# Reviewing a minibinder against a bacterial putative deacylase

The target was a putative deacylase from bacteria, possibly a single domain of the full protein. Its site combined a helix, a neighbouring strand and the loops around them. The binder was a minibinder of 87 residues. All structures and binding outcomes described here were computed, not measured.

Target sequence: MPRKPFTICGETIAPGSRATLSLPLPSQSSYTPLAMPIHVIHGRRDGPVVFISAAIHGDEINGIEIIRRVRHSKTLERLKGTLICVPIVNVYGFFNHTRYLPDGRDLNRSFPGSKNGSLASRVARIFAEEVVDRSTHGIDLHTGSNHRAN

Starting binder: MKITIKLKPSSLAEVSEAEQQRYADALDERLRELLAEDFPGAEISFEIIEEGAPIEIEPEPASGEQRDAFLDAVAGALEYLIEVMEQ

## Helix 2 and the hydrophobic patch

At the start, the binder's helix 2 lay against target I66, V70, I139 and L141, while its strand 3 paired with the backbone of target D140 and H142. This binder served as the initial working design.

Step 1 combined L71V, L81K and M85D in helix 2, and binding was expected to fall sharply. Binder L71 had rested on target N62, E65, I66 and R69, L81 on I139, and M85 on V50, H137 and I139. The variant had no reliable pose. Placing charges against hydrophobic surface probably hurt, though no substitution was tested alone.

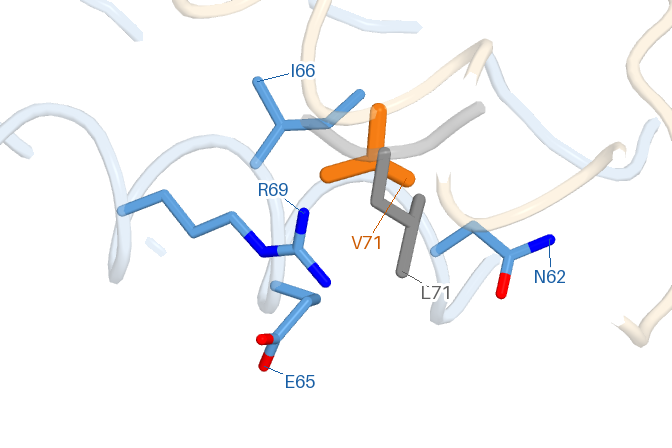
L71V beside target N62, E65, I66 and R69, with the old side chain gray, the new one orange and target residues blue. Dashes in these pictures mark polar contacts in a single prediction; the text follows the consensus of the predictions, so the two can differ.

When L78P and E83S were introduced in step 2, predicted binding was greatly weakened. Binder L78 had covered target V70, I139 and L141, whereas E83 only grazed T75. No dependable pose emerged. Proline was the likelier cause, since it disrupts helices and would replace a well-packed leucine.

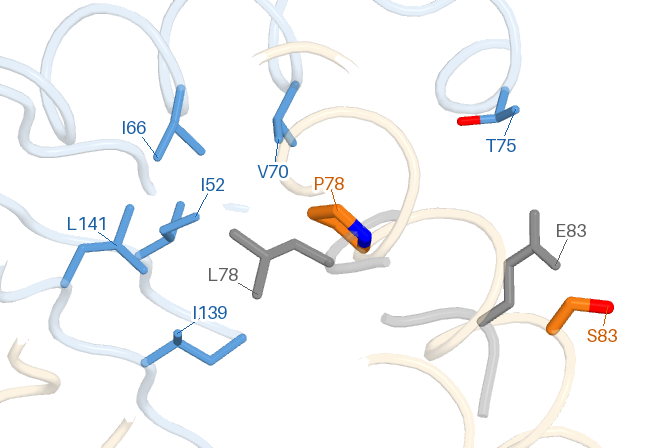
L78P and E83S, laid onto the earlier pose, with target I66, V70, T75, I139 and L141.

Once S45D, L71G, D72W and L78V were made in step 3, the modelled interaction was severely undermined. Binder S45, in strand 2, had no stable contact, but the others shortened two packing leucines and removed D72's salt bridge to target R69. With the pose again uncertain, their effects could not be separated.

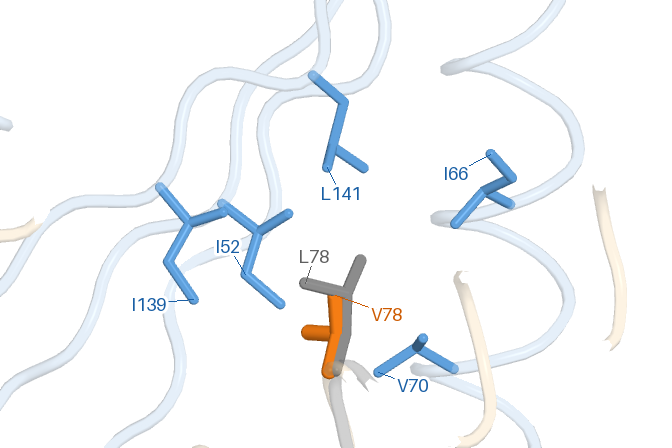
L78V near target I52, I66, V70, I139 and L141.

## The target strand and its flanks

For step 4, with K8H, Y23K, D68E and E86G, binding was expected to decrease. Binder H8 still met target V132, and E68 kept the salt bridge to R69. However, position 23 in helix 1 lost its hydrogen bond and packing with target H137, and G86 lost the hydrogen bond to K80's backbone. Either loss could have contributed.

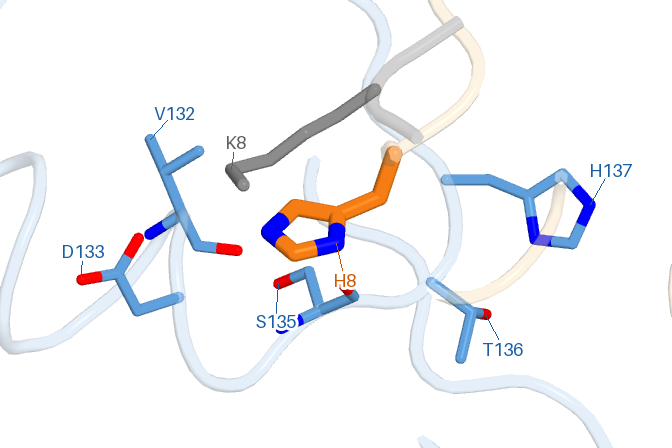
K8H with target V132, D133, S135, T136 and H137.

When K6Q, Q20Y and P61V were introduced in step 5, predicted binding improved, and this became the working design. The pose shifted, with binder strand 1 now running along the target strand. Where K6 had only brushed target G138, Q6 paired with D140's backbone and hydrogen-bonded to H142. Binder K8 gained contact with D140, and A13 with T136. Neither Y20 nor V61 held a target contact, but either might have favored the new arrangement indirectly.

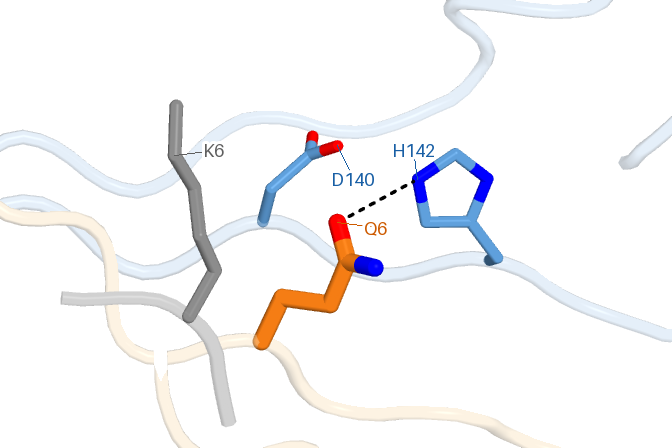
K6Q at target D140 and H142, with the old binder laid onto the new pose.

Once M1S, K8Q and S10D were made in step 6, the predicted interaction stayed about level, and the working design was kept. Binder S1 left target N62, Q8 kept the backbone pairing with G138 but lost the D140 salt bridge, and D10 gave up hydrogen bonds to V132 and S135. New packing of binder P9 and L12 on target F51 may have compensated.

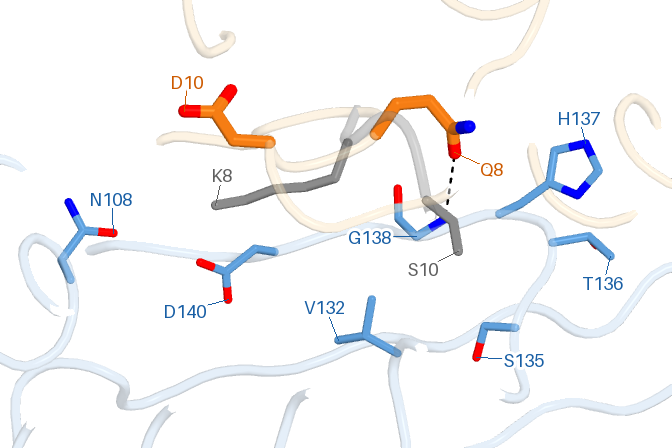
K8Q and S10D among target V132, S135, T136, H137, G138 and D140.

The step 7 variant, K2L, I3W, L81V and E86Q, was expected to bind less well. Binder position 2 lost its pairing with target G144, position 3 its packing on I66 and T143, and position 81 its contact with I139. Q86 rested on target P48 and K80. Tryptophan may have been too bulky beside the paired strands, and valine too short to reach I139.

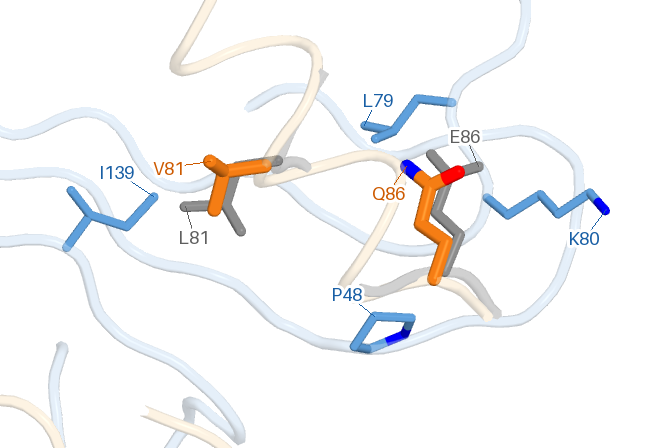
E86Q and L81V with target P48, L79, K80 and I139.

When S10I, A75R, E79K and E83Q were introduced in step 8, predicted binding weakened greatly. Binder I10 traded serine's hydrogen bonds for packing on target F51 and G138. R75 reached target R69, V70 and S73, K79 moved from V70 and S73 to T75, and Q83 had no lasting contact. The pose shifted and strand 1 lost its pairing with H142 and G144, which probably outweighed the new contacts.

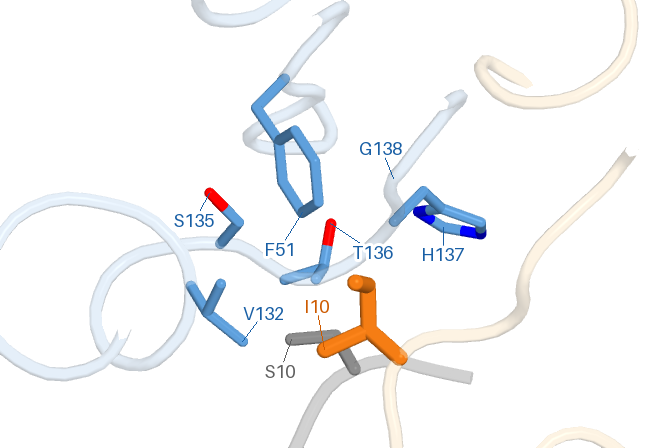
S10I near target F51, V132, S135, T136 and G138.

## Helix 2 and the rim of the site

Once P59G and E86Q were made in step 9, the modelled interaction was strengthened, and both were carried forward. Binder position 59, in strand 3, had no regular contact before or after. Q86 kept the hydrogen bond to target K80's backbone and added packing on P48. Binder S10 gained target H137, while Q6 lost H142. E86Q had also appeared in the weaker step 7, so its own contribution remained uncertain.

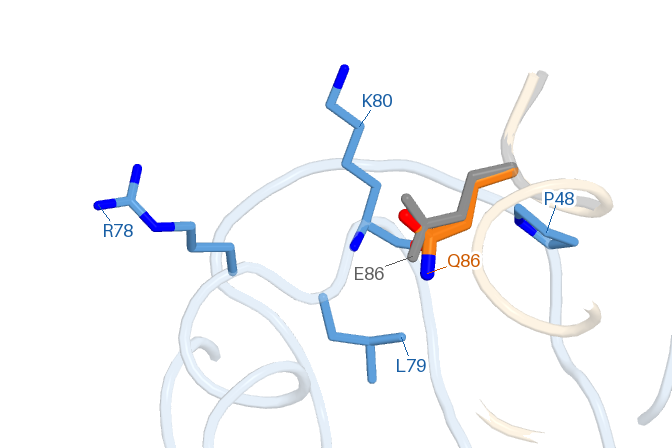
E86Q beside target P48, R78, L79 and K80.

With I3F, Q6N, V61T and Q86L in step 10, binding was expected to decline. Binder F3 packed on target N62 and I66 instead of I66 and T143, the shorter N6 kept only its backbone pairing with D140, and T61 stayed clear. L86 packed on target P48, V50 and L79, but its side chain could not hydrogen-bond to K80. Binder L12 also lost its pairing with S135. The added hydrophobic contact apparently did not repay these losses.

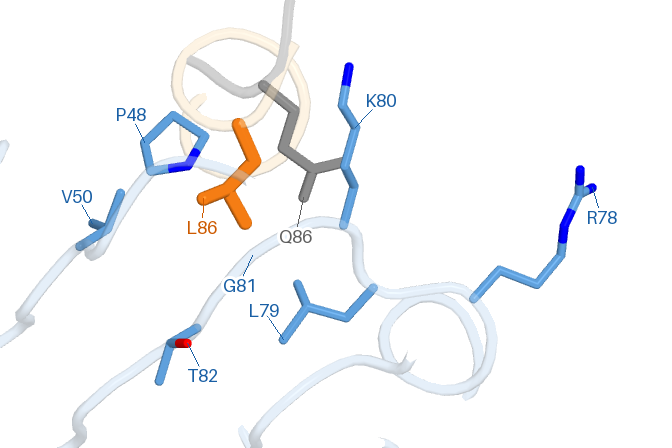
Q86L with target P48, V50, L79 and K80.

When A13G, A24V, P54S and L71D were introduced in step 11, predicted binding improved, giving a new working design. Binder G13 loosened from target T136, and positions 24 and 54 stayed off the interface. D71 kept I66 and R69 but left N62 and E65, while binder Q6 regained H142. Aspartate may have suited the positive surroundings of target R69, where binder R67 also ceased to make a close like-charge approach. No D71 salt bridge appeared, however, and the gain belonged to the whole set.

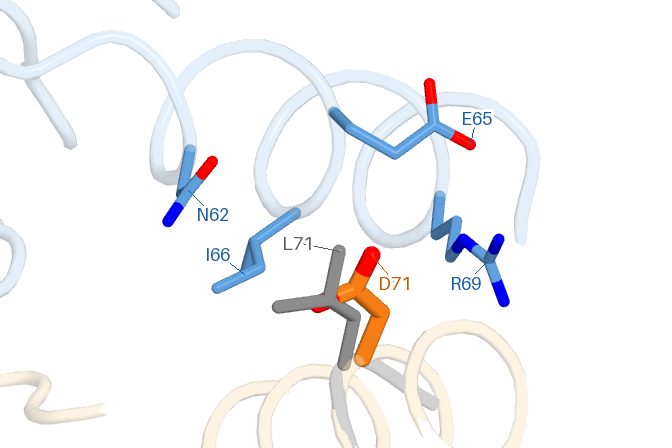
L71D beside target N62, E65, I66 and R69.

## Strand 1, its loop and the adjoining helices

Once Q6D, K8N and E79L were made in step 12, the predicted interaction was undermined. Binder D6 lost target H142 and brought a negative charge close to D140, while N8 lost both the D140 salt bridge and the G138 pairing. L79 packed on target V70, S73 and L76 without the former hydrogen bond to S73. Repulsion at D140 was a plausible cause, as losing the salt bridge had been tolerated in step 6.

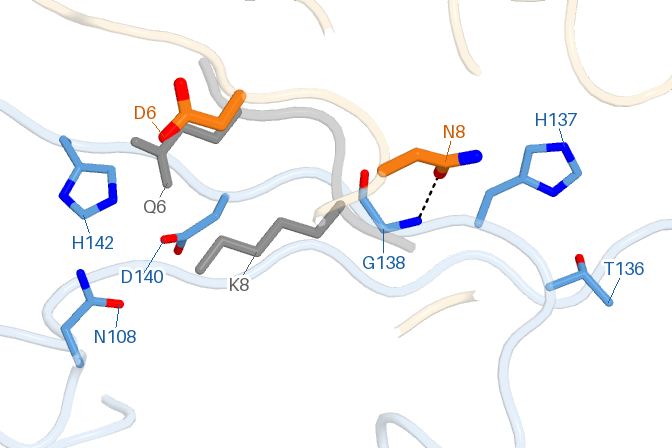
Q6D and K8N with target H137, G138, D140 and H142.

For step 13, with S11R and V74M, binding was expected to stay about level, and neither substitution was kept. Binder R11 exchanged serine's hydrogen bonds to target V132 and D133 for a salt bridge with D133, seemingly an even trade. M74 packed on target I66 as valine had.

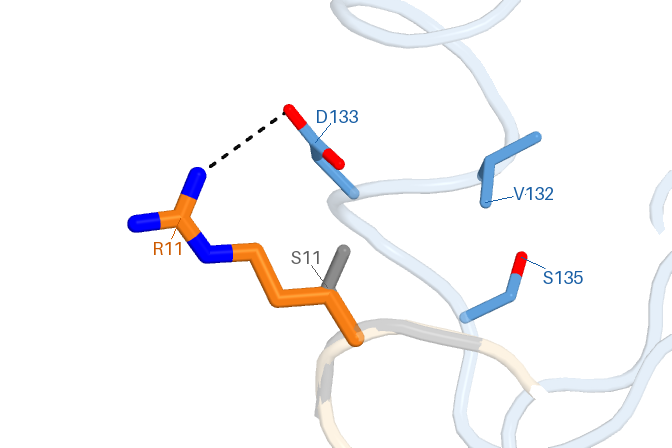
S11R near target V132, D133 and S135.

When S10P and L78W were introduced in step 14, predicted binding dropped steeply. Binder P10 lost serine's hydrogen bond to target V132 and its packing on S135 through H137. W78 touched I139 and L141 but left V70. The pose shifted and pairing with H142 and G144 was lost, suggesting that the large ring, the rigid proline or both displaced strand 1.

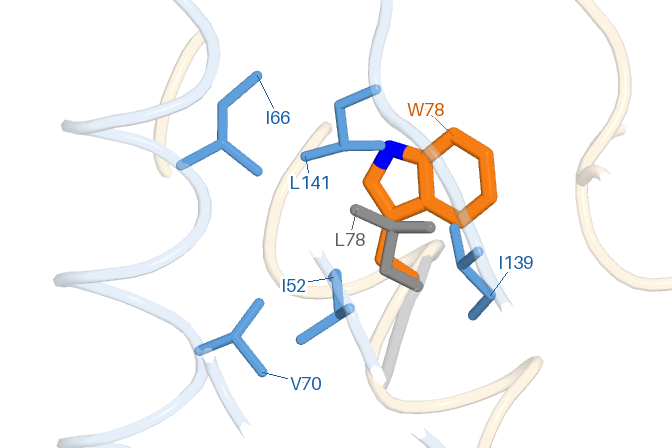
L78W among target I52, I66, V70, I139 and L141.

Once I5V, L7R and Y23M were made in step 15, the modelled interaction was badly undermined. Binder V5 lost target L141, R7 lost I139, and M23 still packed on H137 without tyrosine's hydrogen bond. The pose shifted and the H142 and G144 pairing disappeared, despite new contacts at F51 and H137. Strand 1 probably needed its hydrophobic side chains to stay seated.

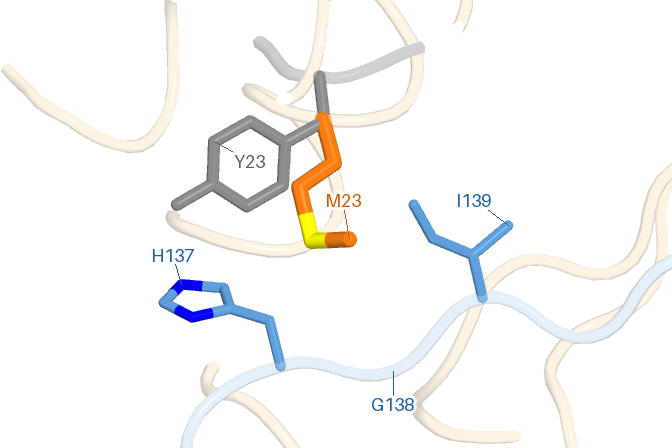
Y23M with target H137, G138 and I139.

The step 16 variant, I3S, P9L, S11K and E79Q, was expected to bind far less well. Binder positions 3 and 9 touched the target only lightly before and after. K11 lost target V132 and D133, and Q79 kept its packing but lost the S73 hydrogen bond. Binder K2's pairing with G144 and K8's packing on D140 also went. The contacts did not single out a cause.

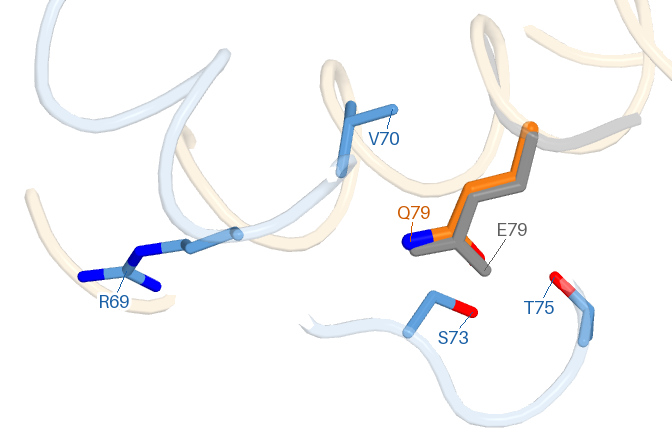
E79Q beside target R69, V70, S73 and T75.

## The assembled interface

The best design came from step 11 and carried K6Q, A13G, Q20Y, A24V, P54S, P59G, P61V, L71D and E86Q. It was predicted to bind far better than the starting binder, with a confidently modelled interface.

Final binder: MKITIQLKPSSLGEVSEAEYQRYVDALDERLRELLAEDFPGAEISFEIIEEGASIEIEGEVASGEQRDAFDDAVAGALEYLIEVMQQ

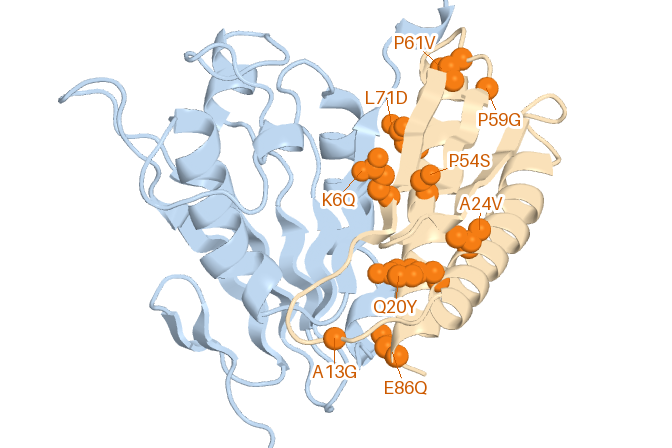
The final complex, with the target pale blue, the binder pale orange and side chains that differ from the start as orange spheres.

The predictions favored a binder strand paired with target G138, D140, H142 and G144 through binder positions 8, 6, 4 and 2. Between these, hydrophobic I5 and L7 covered target L141 and I139. Glutamine suited position 6, and the serines at 10 and 11 offered small hydrogen-bonding groups to target V132 and D133, although D10 and R11 appeared in level variants.

On helix 2, the predictions favored hydrophobic V74, L78, L81, I82 and M85 over target V50, I66, V70, L83, I139 and L141. Every variant replacing L78 fared far worse, though always with other substitutions. Around this patch, they favored acidic residues near target R69, E79 at S73, Q86 at P48 and K80, and Y23 at H137. They argued against charges on the hydrophobic patch, proline within helix 2, an acid facing target D140, and new packing gained at the cost of strand pairing.